Researcher: How does a binder suit a surface that mixes greasy side chains, charged groups and exposed backbone? That is the problem at this site on a DUF3168 domain-containing protein from Nocardia.

The target is: MPRYPNVHEVLIALLSPIASTVKARRPAQPLPYNVVRRIGGNEDGITDRPVVRVDTYAATDERAEQLKEACRQRITESGGTLVGTILIDFAHEVSGGMDALASEPSDHRQSAVYQMSFRAS

The starting minibinder, of 72 residues, is: MDEKYREVAKKFQKIFEEFRKTGKSSRSSLKELLSLMRELLDLAKKLNFTPKEREILRKSLERKAERFAKAL

This is the structural model for those sequences.
């Protein structure tokens, strides 16, 4: 049975230089931070092509937008690179930045959706 | 085959990461980056990347090479 890389672990490692990156919001998570979540995609026995959402939270809209753009650049430039031993075949943006209602008045969120590709080991 | 792809990818990545850290580029390293990019795209074809997937990869590598070149 083919084994595919865990896209959450790849994104945590890839985005950690930009801001703290986690799979789920935690109570009292210090700003700024990214939340990464696989929301779709499929595998065909050779390649897994996850669709992932990256939510960036910051204290202001401007800062959230700046960090989201930094994440977008890092993700869209990640094709043909390795994170640890994991090769990223390609990555591209599927849906651009979106303003989202923050759950707290002081939190501002920017969201974007990407597709990435990984071969089985 | 996959091993060769990974080897070429590592070489490209090492050059670009050094540029990212230092802000320094050179014409000789740019030539090497461009050569590695062409080799990586050829290997991707042998690994049955679709034309669309190769185009996505090519655009990403070209943007990185352009940033490297602008820093000369």
């Amino acid at each position: 049975m083919p084994r595919y890389p865990n896209v959450h672990e790849v994104l945590i490692a890839l985005l950690s230089p930009i801001a703290s990156t986690v799979k789920a919001r935690r109570p009292a998570q210090p700003l700024p931070y990214n939340v990464v979540r696989r929301i779709g995609g499929n595998e065909d026995g050779i390649t897994d092509r996850p669709v992932v959402r990256v939510d960036t939270y910051a204290a202001t809209d401007e800062r959230a937008e700046q960090l989201k753009e930094a994440c977008r650049q890092r993700i869209t430039e990640s094709g043909g690179t390795l994170v640890g031993t994991i090769l990223i075949d390609f990555a591209h943006e599927v849906s651009g930045g979106m303003d989202a209602l923050a759950s707290e008045p002081s939190d501002h969120r920017q969201s974007a959706v990407y597709q990435m590709s990984f071969r089985a080991s | 085959m996959d091993e060769k792809y990974r080897e070429v990818a590592k070489k490209f990545q090492k050059i670009f990461e050094e540029f990212r850290k230092t802000g320094k580029s050179s014409r000789s390293s740019l030539k090497e980056l461009l050569s590695l990019m062409r080799e990586l795209l050829d290997l991707a074809k042998k690994l049955n990347f679709t034309p669309k997937e190769r185009e996505i990869l090519r655009k990403s590598l070209e943007r990185k090479a352009e940033r490297f070149a602008k820093a000369l």

Modeller: Every structure and binding verdict here comes from computation, not measurement.

Researcher: Should A9V, in helix 1, count as a downgrade from the start?

Modeller: No, a predicted upgrade, and it becomes the incumbent. Binder Ala9 only grazes target Gly80, Leu82 and Leu87, whereas valine packs against these and Thr81. Its extra methyl groups probably fill spare room beside the leucines.

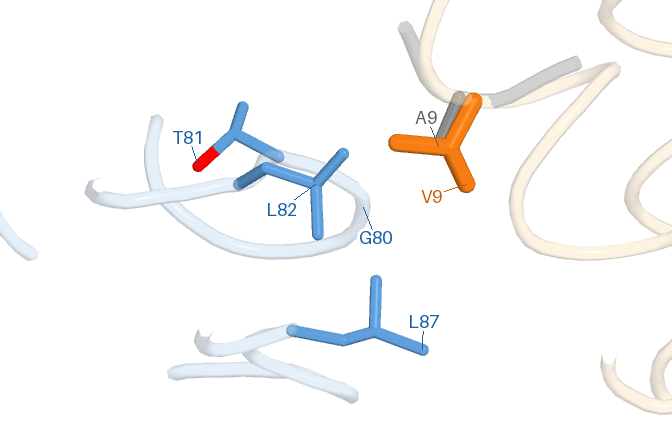
A9V, with the old side chain gray, the new one orange, and target Gly80, Thr81, Leu82 and Leu87 blue. Each close-up shows one of several predicted models, with close polar atoms joined by dashes; the text follows the consensus of the predictions, so the two can differ.

Researcher: Does K64R, in helix 3, make a poorer binder?

Modeller: No, a better one by prediction, and the swap stays. Binder Arg64 keeps lysine's packing against target Glu77 and the hydrogen bond to its backbone, adding another to the Gly79 backbone. The branched guanidinium group seems suited to bridging them.

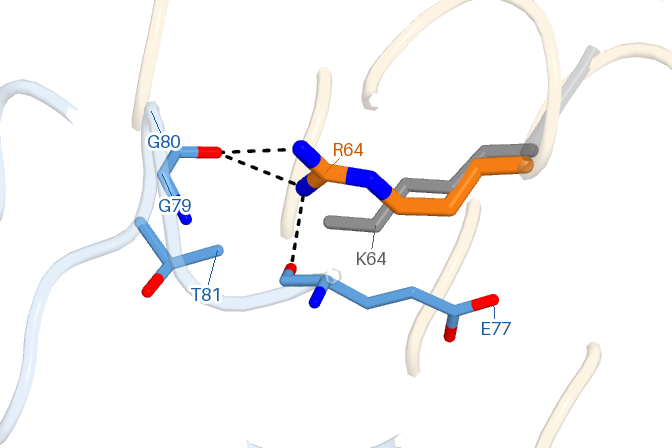
K64R beside target Glu77, Gly79, Gly80 and Thr81.

Researcher: Does K59R, also in helix 3, raise, lower or preserve binding?

Modeller: It preserves predicted binding, so the incumbent stands. Neither side chain makes lasting contact with the target.

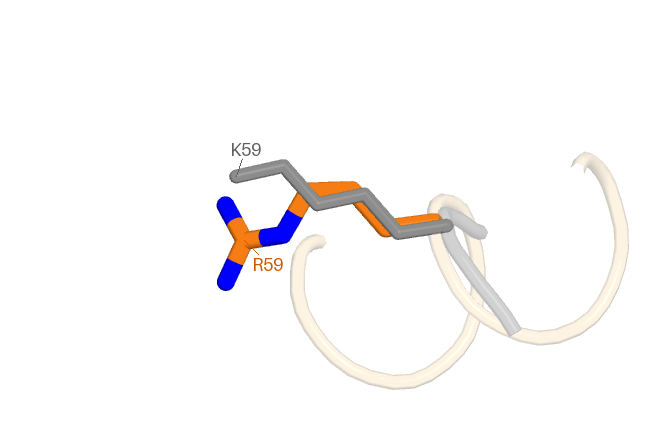
K59R, with no target residue near enough to draw.

Researcher: True or false: with R6M in helix 1, binding about equals the incumbent's?

Modeller: True, as modelled, so it is not adopted. Binder Arg6 hydrogen-bonds to the backbone of target Thr85 and rests against Leu87. Methionine trades that bond for packing against target Leu82, which binder Val9 stops touching. Gains and losses may cancel.

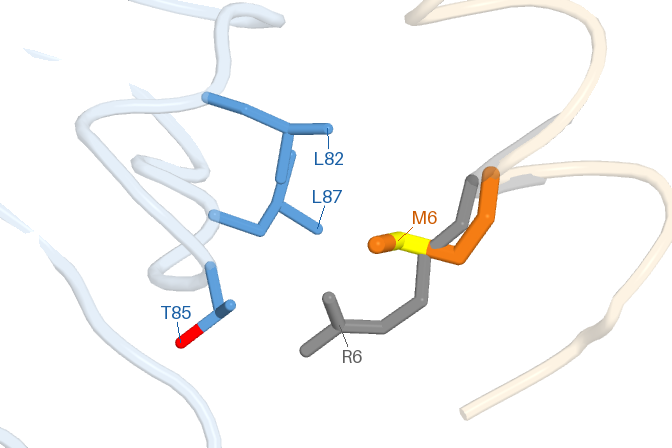
R6M beside target Leu82, Thr85 and Leu87.

Researcher: Could R6Y+F49D+S60Y give a tighter hold?

Modeller: No, the predicted hold is far looser, and the swaps are dropped. In the incumbent, Arg6 and helix 3's Ser60 bond to the target backbone at Thr85 and Thr76, while loop residue Phe49 lies against target Asp89 and Arg119. The variant cannot be placed reliably. Bulky tyrosines or aspartate's charge could be responsible, but this round cannot separate them.

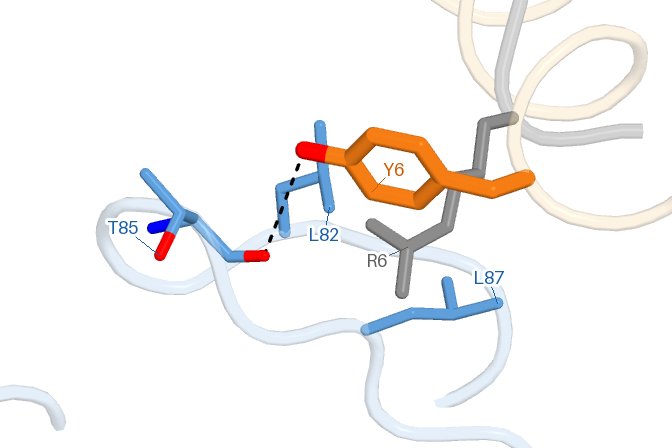
R6Y beside target Leu82, Thr85 and Leu87.

Researcher: Is P51A, in helix 3, a downgrade?

Modeller: No, essentially a lateral move in the predictions, and proline stays. Neither residue steadily engages the target.

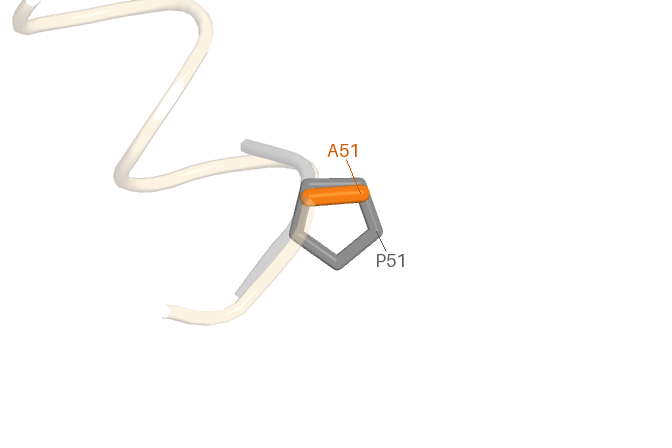
P51A, with no target residue close enough to show.

Researcher: Is V9E+L47M+E53D a poorer binder than the incumbent?

Modeller: No, it is computed to be equivalent, and nothing carries forward. Binder Glu9 loses valine's packing against target Gly80 and Leu87 but bonds to the Leu82 backbone, while neighbouring helix 1 contacts rearrange. Binder loop residue 47 still bonds to target Arg119 through its own backbone, and Asp53 in helix 3 retains glutamate's salt bridge to target Arg49 and contact with Phe90. Preserved and replacement contacts may explain the tie.

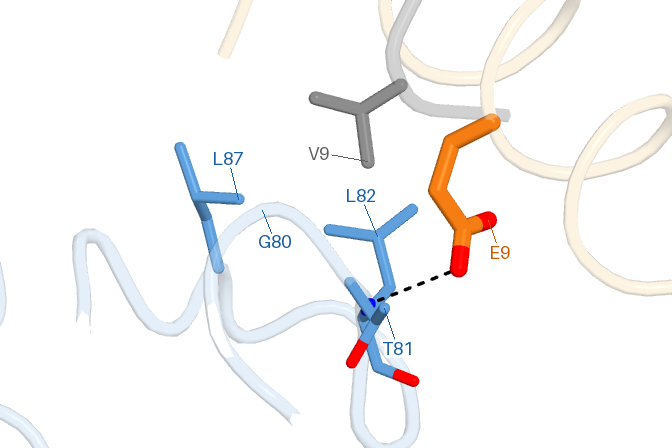
V9E beside target Gly80, Thr81, Leu82 and Leu87.

Researcher: Does K10M+S60Y+R64A raise, lower or preserve binding?

Modeller: It lowers predicted binding sharply, so the incumbent remains. The swaps replace binder Lys10, which leans from helix 1 onto target Leu82, and the side chains bonding to the target backbone at Thr76, Glu77 and Gly79. Losing those bonds is a plausible cause, but no dependable structure emerges. S60Y recurs from an earlier steep decline, making it suspect without isolating it.

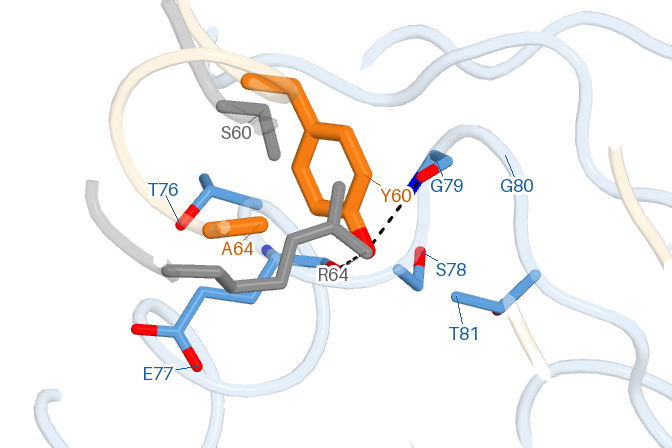
S60Y+R64A beside the target stretch from Thr76 to Thr81.

Researcher: True or false: the loop variant F49E and the incumbent bind about equally?

Modeller: True, by prediction, so it is not kept. Binder Glu49 gives up phenylalanine's contact with target Arg119, touches Phe90, and stays against Asp89 despite their like charges. The contacts do not explain why that is tolerated.

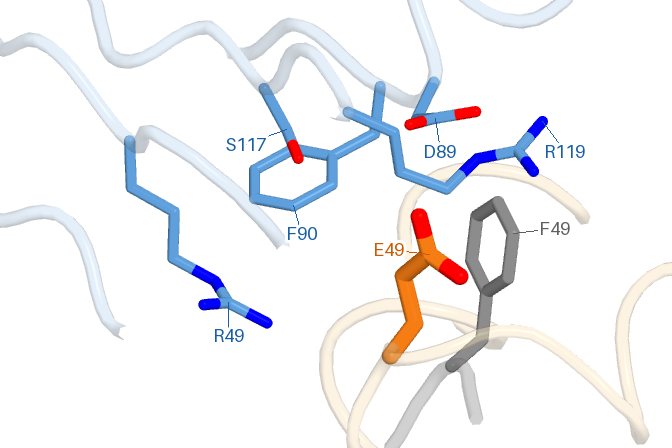
F49E beside target Arg49, Asp89, Phe90 and Arg119.

Researcher: Could L57E, in helix 3, tighten the hold?

Modeller: No, the modelled hold is much looser, and leucine stays. Both residues sit against target Gly79, which offers no positive charge, so burying a carboxylate there is probably costly. Binder Phe49 and Ile56 also lose contact with target Arg119 and Phe90 respectively, and new contacts elsewhere, including a salt bridge from binder Asp2 to target Arg119, apparently cannot compensate.

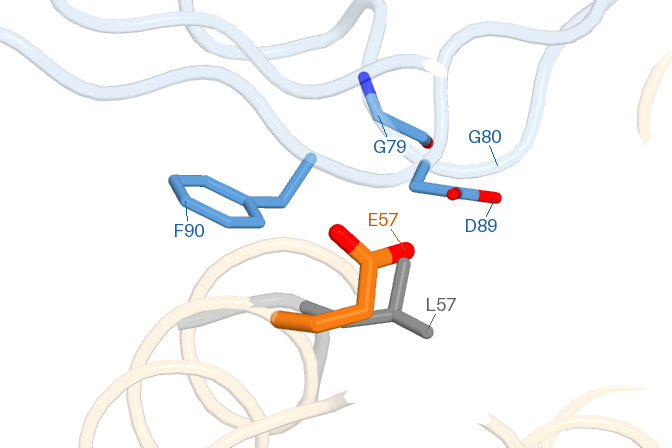
L57E beside target Gly79, Gly80, Asp89 and Phe90.

Researcher: Should M37R+L47F+F49M be considered a downgrade?

Modeller: No, a predicted upgrade, and all three swaps join the incumbent. In the binder's loop, Phe47 packs against target Arg119, replacing leucine's backbone hydrogen bond, and Met49 meets target Phe90 instead of Asp89 and Arg119. Arg37, in helix 2, has no persistent target contact, like the methionine before it. Elsewhere, binder Phe16 gains target Glu77, and binder Arg6 leaves target Leu87. Aromatic rings pair well with both arginine and methionine, so the loop is the likelier source, though no single swap can take credit.

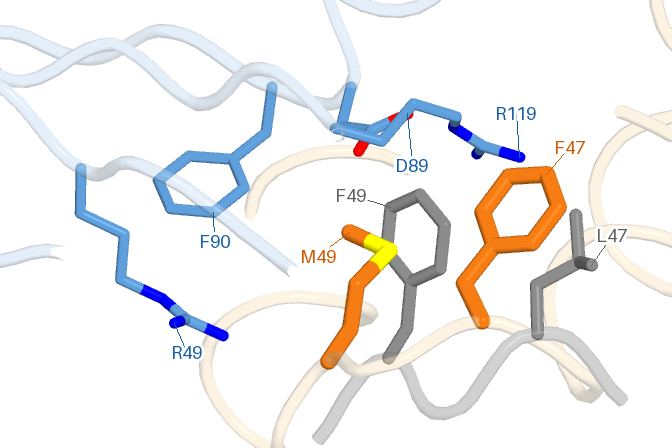
L47F+F49M beside target Arg49, Asp89, Phe90 and Arg119.

Researcher: Is K10D+F47L+M49E a poorer binder than this incumbent?

Modeller: Yes, poorer as computed, and it is discarded. Binder Asp10 still touches target Leu82, but binder Leu47 only brushes target Asp89 and Arg119. Binder Glu49 loses target Phe90 and sits near the negative Asp89. Since glutamate was tolerated here earlier, lost loop packing may matter more than repulsion alone.

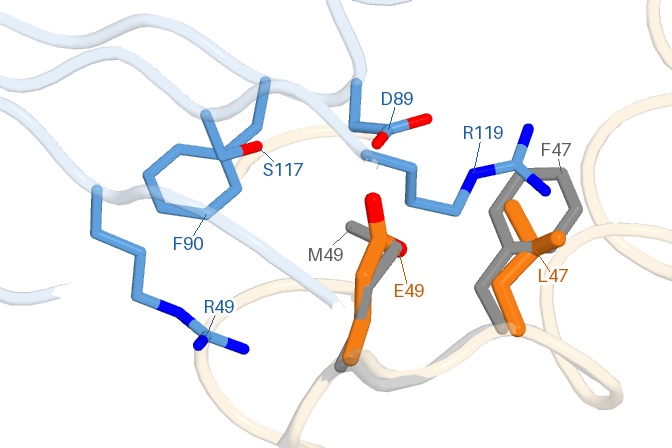
F47L+M49E beside target Arg49, Asp89, Phe90 and Arg119.

Researcher: Does V9F+E17P+F47L raise, lower or preserve binding?

Modeller: It greatly lowers expected binding and is set aside. It replaces the binder's packing residues Val9 and Phe47, along with Glu17, which forms a salt bridge to target Arg74. Proline may distort helix 1 and phenylalanine may overcrowd valine's niche, but the variant's placement is too uncertain to tell.

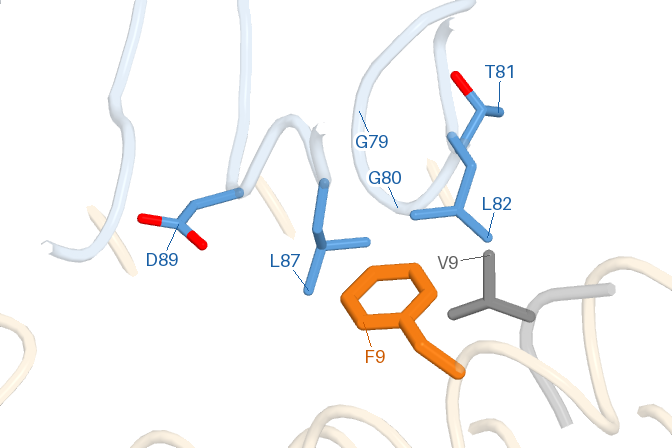
V9F beside target Gly80, Thr81, Leu82 and Leu87.

Researcher: True or false: I56Y, in helix 3, leaves binding about equal?

Modeller: True in the predictions, and isoleucine stays. Either side chain lies against target Phe90 and His92, suggesting room for a ring. Binder Ser60 gains contacts with target Glu77 and Gly79, perhaps offsetting those lost by binder Phe16 and Glu17.

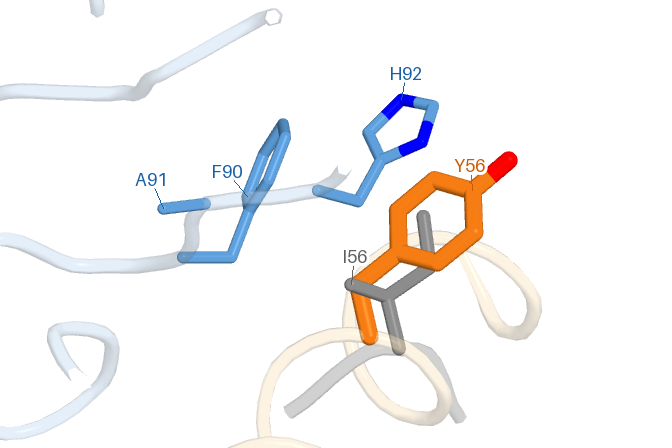
I56Y beside target Phe90, Ala91 and His92.

Researcher: Could Y5H, in helix 1, give a tighter hold?

Modeller: No, the computed hold stays similar, and tyrosine remains. Binder His5 keeps the packing against target Leu87 and also touches and hydrogen-bonds to Arg119. Binder Phe47 gains packing too, but Phe16 and Glu17 let go of target Glu77 and Arg74, so the exchange may be even.

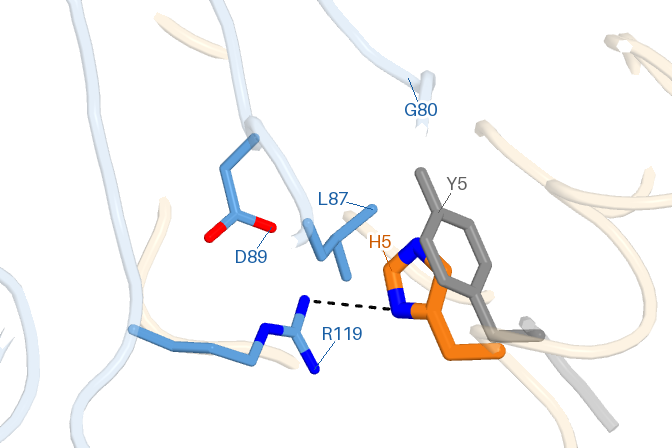
Y5H beside target Gly80, Leu87, Asp89 and Arg119.

Researcher: Is the loop swap M49V a downgrade?

Modeller: Yes, a predicted downgrade, so methionine is retained. Binder Met49 packs against target Phe90, whereas valine merely skims target Arg49. The shorter, branched side chain probably lacks the reach.

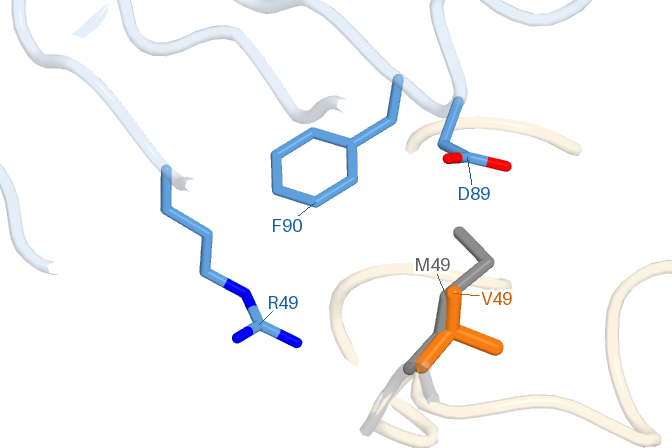
M49V beside target Arg49, Asp89 and Phe90.

Researcher: Which design comes out best?

Modeller: The one carrying A9V+M37R+L47F+F49M+K64R. It is predicted to bind far better than the start, with a confidently modelled interface.

Its sequence is: MDEKYREVVKKFQKIFEEFRKTGKSSRSSLKELLSLRRELLDLAKKFNMTPKEREILRKSLERRAERFAKAL

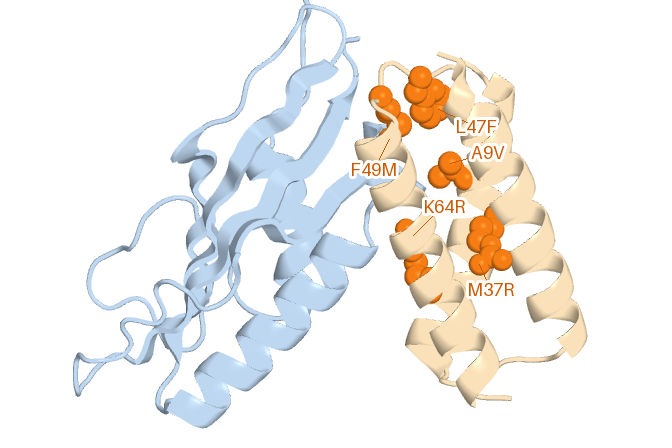
The whole final complex, with the target pale blue, the binder pale orange and side chains that differ from the start as orange spheres.

Researcher: What does this target want from a binder?

Modeller: The predictions favor valine at binder position 9, against target Leu82 and Leu87, and arginine at binder position 64, bonding to the target backbone at Glu77 and Gly79. Each helps as a single swap. In the binder's loop, they favor aromatic Phe47 against target Arg119 together with a long side chain, Met49, reaching target Phe90.

Around these, the favored design keeps hydrophobic Leu57 against target Gly79, small polar Ser60 at the backbone of target Thr76, and salt bridges to target Arg49, Arg74 and Glu77. The predictions argue against a carboxylate at binder position 57 or a short side chain like valine at 49. Less certainly, since these swaps come in combinations, they also discourage bulky rings at binder positions 9 and 60, proline within helix 1, and alanine at 64.